# A minibinder against an aphid ALP1-like protein

The target was an aphid (Aphidinae) protein annotated as ANTAGONIST OF LIKE HETEROCHROMATIN PROTEIN 1-like, or possibly one domain of it. The site was a largely hydrophobic surface formed by several helices, bordered by charged residues and both ends of the chain.

Target sequence: MTSTDFDLLINLIAPKIAKSETIFRKPISVQERLAVTLRFLVTGESFTSLQYLFRMFKQVISNIVPEVCEAIIDVLKDNIQVKI

Starting binder, 83 residues: NKKKKRRKKIIKIFRELFRSGRKIFLKAKKYKKSKKKTKKEIKKEFKKIIKEFPEFFSFFSESQLANLEYIFFKLFQFQLELQ

Backbone model:
């Protein structure tokens, strides 16, 4: 996957994630939130392990993962085709 | 409460998709399988998972499911490149 493909996906998801962020303190970018979510989905590592790897509090990760998953579904409901 | 249960179900479905995709991609790398064969295997596994969670997937049209399959394939490729 090229960086252009990743940027396109980020642009589709970012509006959904940005809307849900009113309760979080930000320094965590959309890119980083997507990355920790994908790592969790692929590996199944504990949030404690992800906390060490991504230097994020596990409570933050536990909120990020469902947020990103719902954003992906919301993109699907809008019938937006993801292109390379 | 309802939102929390929906979120847990979504996460479970996505974890199943990504775990299955990881196994298929690792085999494809190990045995140098073509991208076409790998995509076909992922498509088969995606169809199995759709049947496993009909309550969730019945709300999506076939074109929406095709988009999900494509997004899944791209996200999984991206995750492998990050490693």

The binder approached mainly through its helices 1 and 4. Every replacement below was made in the binder, and each variant was compared with the running best. All structures and changes in binding were computed, not measured.

## Helix 1 and the surface around target Leu41

We began with Arg19His, where the arginine only grazed the target's Leu41 and Val42. It was predicted to be neutral, and the starting design stayed. Histidine brushed the same pair, suggesting that arginine was not essential at this edge.

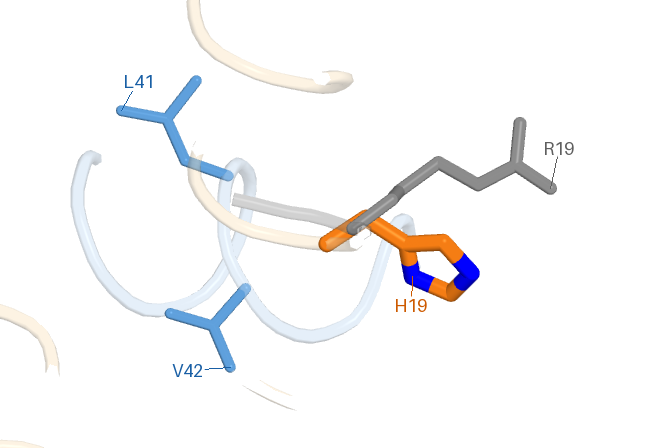
Arg19His beside target Leu41 and Val42, with the old side chain gray, the new one orange and target residues blue. Dashes in these pictures mark polar contacts in a single prediction; the text follows the consensus of the predictions, so the two can differ.

Arg19Leu replaced the same lightly touching arginine. This variant scored below the running best and could not be placed reliably on the target. Leucine might have seemed suited to two hydrophobic neighbors, and the contacts did not explain the loss.

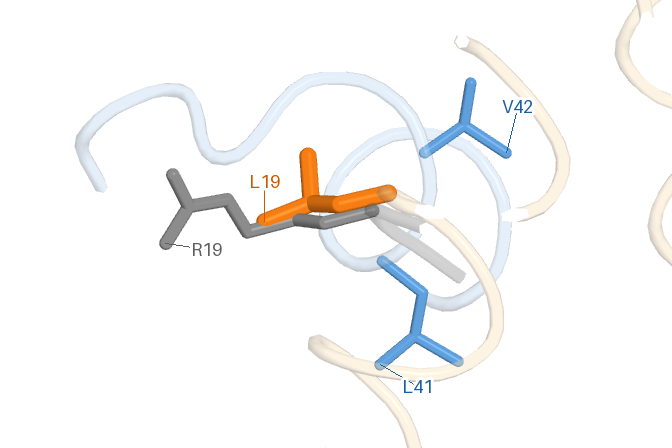
Arg19Leu near target Leu41 and Val42.

Arg15Trp/Phe56Met/Gln79Asp changed residues resting on the target's Phe40 and Leu41, on Ile73, and on Leu38 and Val42, respectively. It was predicted to be strongly deleterious, leaving the binding mode uncertain. Aspartate beside hydrophobic side chains was one plausible cause among three.

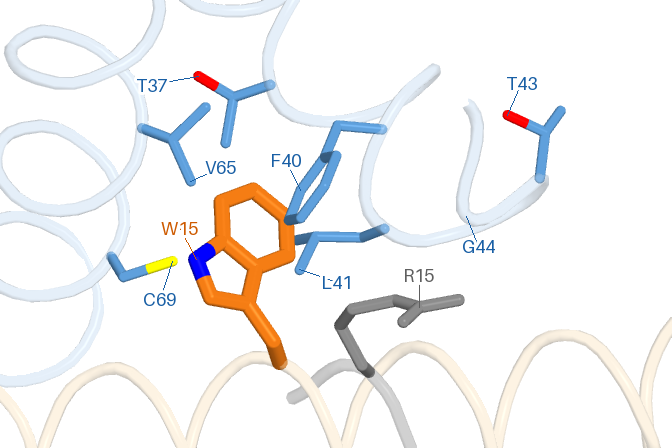
Arg15Trp, laid onto the earlier design's pose, near target Phe40, Leu41 and Gly44.

In Phe14Met/Phe18His/Gln77Asp, the original Phe14 lay against target Leu41, Cys69, Ile72 and Ile73, Phe18 covered Leu38, Leu41 and Val42, and Gln77 skimmed Met1. The variant scored below the running best, without a dependable placement. Giving up two phenylalanines may have weakened the hydrophobic center.

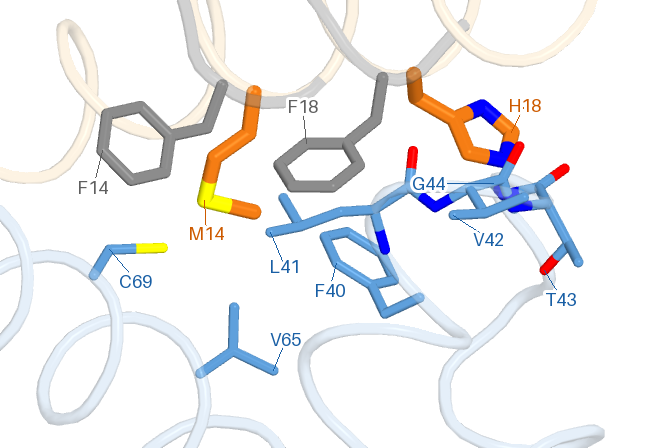
Phe14Met and Phe18His, laid onto the earlier design's pose, near target Phe40, Leu41, Val42 and Cys69.

Arg6Asn/Phe14Ala/Arg22Ile again altered Phe14, along with Arg6, near the target's like-charged Lys77, and Arg22, which leaned on its Val42. The set was predicted to be highly deleterious, and no clear arrangement emerged. Alanine probably left the ring's space empty, though it was not tested alone.

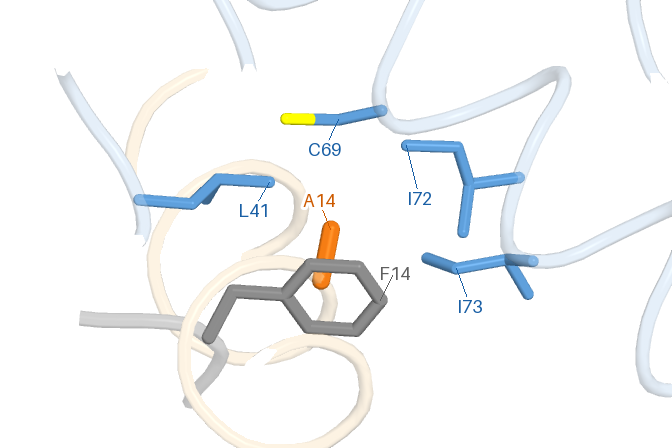
Phe14Ala among target Leu41, Cys69, Ile72 and Ile73.

Phe18Trp/Arg19Val/Arg22Leu changed three residues facing the target's Leu41–Val42 region. It scored far below the running best, with its docking unresolved. Tryptophan may have been too large, or removing two charges may have mattered. Either way, a more hydrophobic face was not automatically a better one.

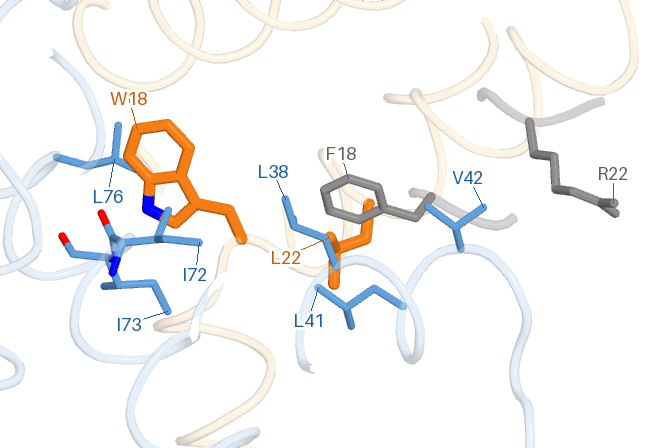
Phe18Trp and Arg22Leu, laid onto the earlier design's pose, near target Leu38, Leu41 and Val42.

## Helix 4 and the surface around target Leu38

Phe76Trp enlarged a ring that just reached the target's Val42. The replacement was predicted to be neutral and was not kept. Tryptophan made no lasting target contact, so its extra surface apparently went unused.

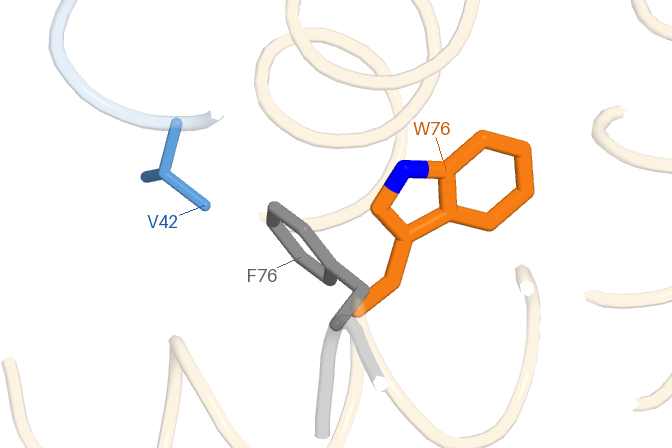
Phe76Trp near target Val42.

Next came Gln79Tyr, at a glutamine lying against target Leu38 and Val42. It was predicted to be strongly beneficial and became the running best. Tyrosine kept both contacts and added Arg39. Binder Leu75, Phe78 and Leu82 also gained target Ile72, Leu34 and Ala35, respectively, although Ile71 lost Val82. The ring plausibly covered the hydrophobic pair and the arginine's long side chain, seating the helix better.

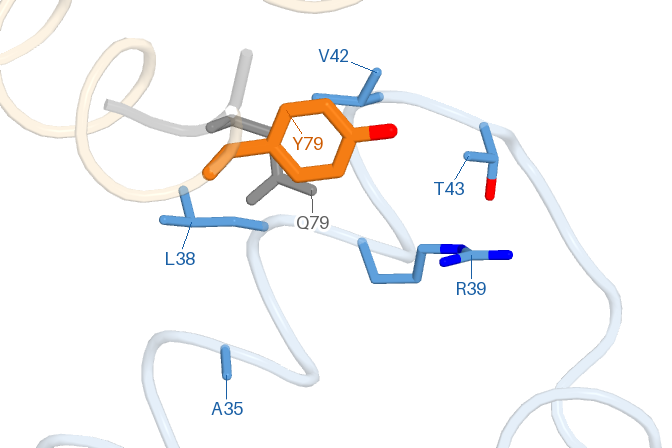
Gln79Tyr beside target Leu38, Arg39 and Val42.

On that background, Arg19Tyr/Phe60Gly/Leu75Tyr changed the peripheral Arg19, a loop phenylalanine on target Leu76, and a leucine among target Leu9, Leu38 and Ile72. The variant scored far below the running best and had no trustworthy orientation. Crowding at 75 and lost packing at 60 were both possible explanations.

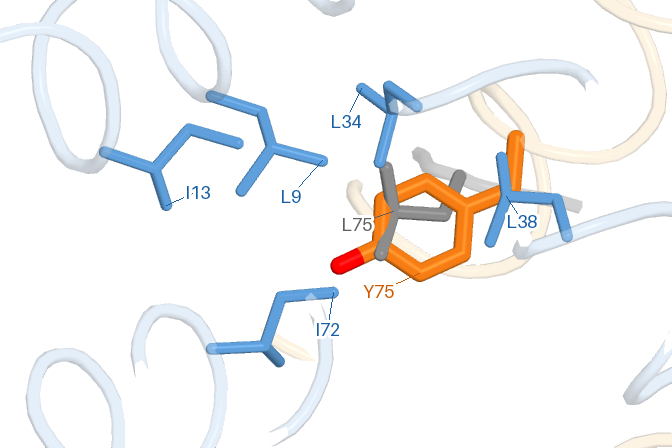
Leu75Tyr among target Leu9, Leu38 and Ile72.

Asn67Ser shortened a residue that touched target Val82 and hydrogen-bonded to the backbone of Ile80 and Val82. It was predicted to be neutral, so asparagine stayed. Serine retained the packing and the bond to Ile80, suggesting that the second bond was dispensable.

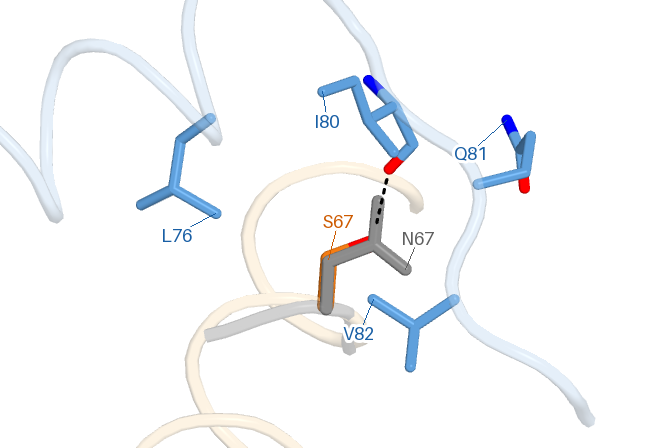
Asn67Ser beside target Ile80, Gln81 and Val82.

In Ser63Arg/Phe78Ile/Gln83Trp, the serine had no stable partner, the phenylalanine sat on target Phe6, Leu34 and Leu38, and the glutamine brushed Arg39. The combination was predicted to be deleterious. Arg63 reached target Gln81 and Trp83 lay on Arg39 and Phe54, while Ile78 traded Leu34 for Met1. The new peripheral contacts may not have compensated for losing the ring.

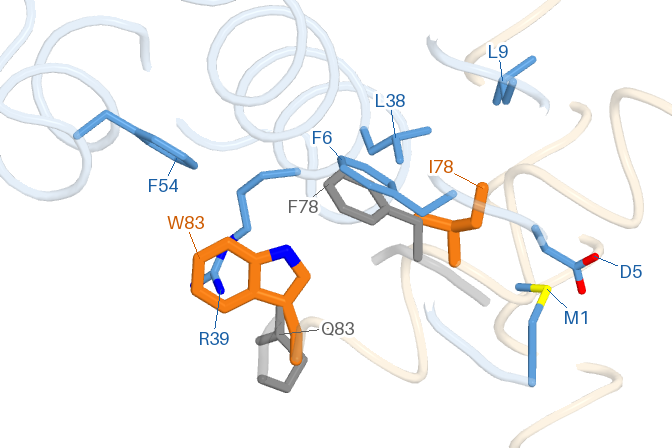
Phe78Ile and Gln83Trp near target Met1, Phe6, Leu38, Arg39 and Phe54.

Tyr79Val revisited the tyrosine spanning target Leu38, Arg39 and Val42. It scored below the running best. Valine held Leu38 and Val42 but missed Arg39, and the contacts gained earlier by binder Leu75, Phe78 and Leu82 disappeared. Reach and ring area therefore seemed to matter beyond hydrophobicity alone.

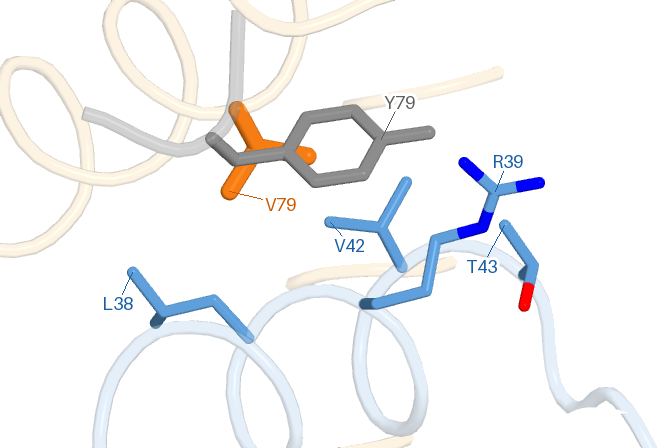
Tyr79Val beside target Leu38, Arg39 and Val42.

## The Pro66 patch and the target's chain ends

Ile10Phe/Ile11Ser/Gln77Leu replaced an isoleucine on target Cys69 and Ile73, another on Val65 and Pro66, and a glutamine with no regular partner. It was predicted to be severely deleterious, and the complex became ill-defined. A bulky ring at 10 or a small polar group at 11 could have disturbed helix 1's fit.

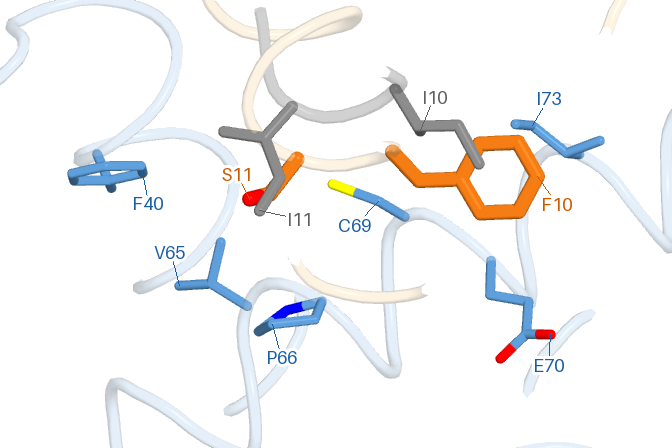
Ile10Phe and Ile11Ser near target Val65, Pro66, Cys69 and Ile73.

Phe78Tyr added a hydroxyl to the ring contacting target Phe6, Leu34 and Leu38. The prediction was neutral, and phenylalanine was retained. Tyrosine kept all three partners, and binder Ile71 regained target Val82. Either ring appeared to serve.

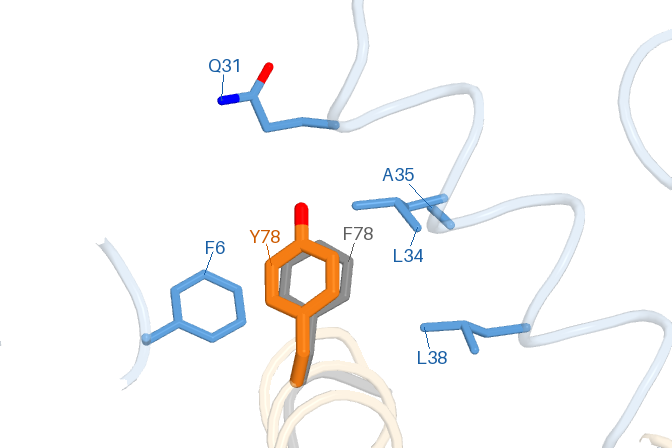
Phe78Tyr among target Phe6, Leu34 and Leu38.

Leu26Lys/Ser63Lys/Tyr70Asn changed two residues without persistent target contacts and a tyrosine resting on target Val82. It scored above the running best and took its place. Lys26 stayed clear of the target, Lys63 grazed Gln81, and Asn70 only brushed Val82, while binder Ile71 and Lys74 picked up Val82 and Ile84. Removing the ring may have let the target's tail settle closer, but no replacement was isolated.

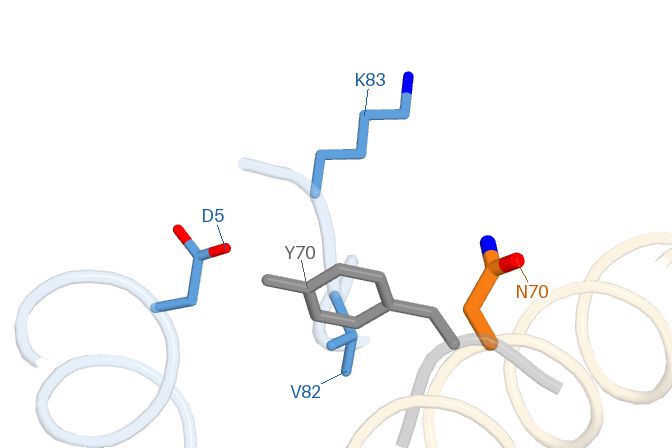
Tyr70Asn near target Val82 and Lys83.

Arg7Ile/Phe18Thr/Ile71Val followed. Arg7 had lain on target Pro66 and formed a salt bridge with Glu70, Phe18 had covered Leu38, Leu41 and Val42, and Ile71 had touched Val82. The variant scored far below the running best, with no credible binding geometry. Losing a charge pair and shrinking two hydrophobic residues could each have contributed.

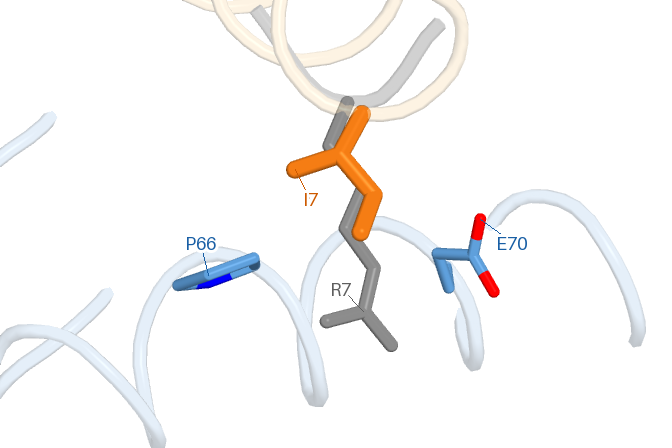
Arg7Ile beside target Pro66 and Glu70.

Phe78Glu replaced the ring now nestled against target Met1, Phe6, Leu34 and Leu38. It was predicted to be strongly deleterious. Glutamate lay instead by Thr2 and the like-charged Asp5, and binder Leu82 lost target Ala35. Lost hydrophobic packing and charge repulsion probably combined.

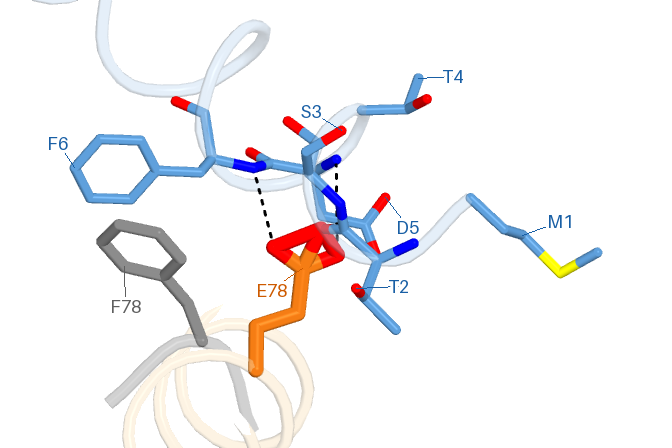
Phe78Glu near target Thr2, Asp5 and Phe6, with the old binder laid onto the new pose.

Ile10Gln/Ile11Val/Lys74Ile changed residues touching target Cys69, then Val65 and Pro66, then Met1, Val82 and Ile84. The set was predicted to be beneficial and was carried forward. Gln10 met Ile73, Val11 added Cys69, and Ile74 contacted Asp5, Phe6, Leu9 and Ile84. Binder Lys35 and Lys39 also reached target Ile84, although Leu75 lost Ile72. Isoleucine may have suited the hydrophobic residues near 74 better than lysine, but the credit belonged to the whole set.

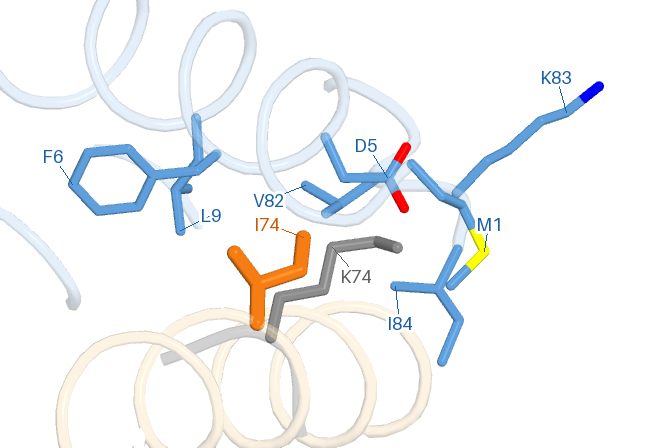
Lys74Ile among target Asp5, Phe6, Leu9 and Ile84.

## What the target wanted

That variant was the overall best, combining Gln79Tyr, Leu26Lys/Ser63Lys/Tyr70Asn and Ile10Gln/Ile11Val/Lys74Ile. It scored far above the starting design, with a confidently predicted interface.

Final binder: NKKKKRRKKQVKIFRELFRSGRKIFKKAKKYKKSKKKTKKEIKKEFKKIIKEFPEFFSFFSEKQLANLENIFFILFQFYLELQ

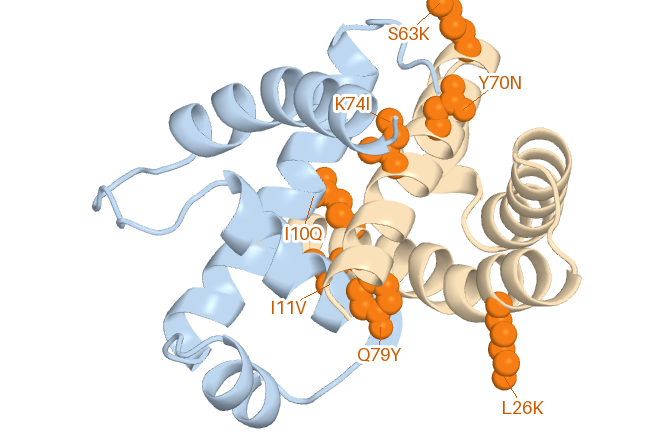
The final complex, with the target pale blue, the binder pale orange and side chains that differ from the start as orange spheres.

The predictions most clearly favored two aromatic residues on binder helix 4: tyrosine at 79, across target Leu38, Arg39 and Val42, and phenylalanine or tyrosine at 78, against target Phe6, Leu34 and Leu38.

Evidence from combined replacements was weaker. It favored keeping binder Phe14 and Phe18 around target Leu41, Arg7 paired with target Glu70, and aliphatic side chains at 11, 71, 74 and 75. Polar residues at 10 and 70 were accommodated. Near the target's tail, binder 67 could be asparagine or serine, each bonding to the backbone.

The predictions argued against an acid at 78, a short side chain at 79 and leucine at 19. Every variant altering Phe14 or Phe18 also scored lower, and extra bulk at the edge, as at 76, brought no predicted gain.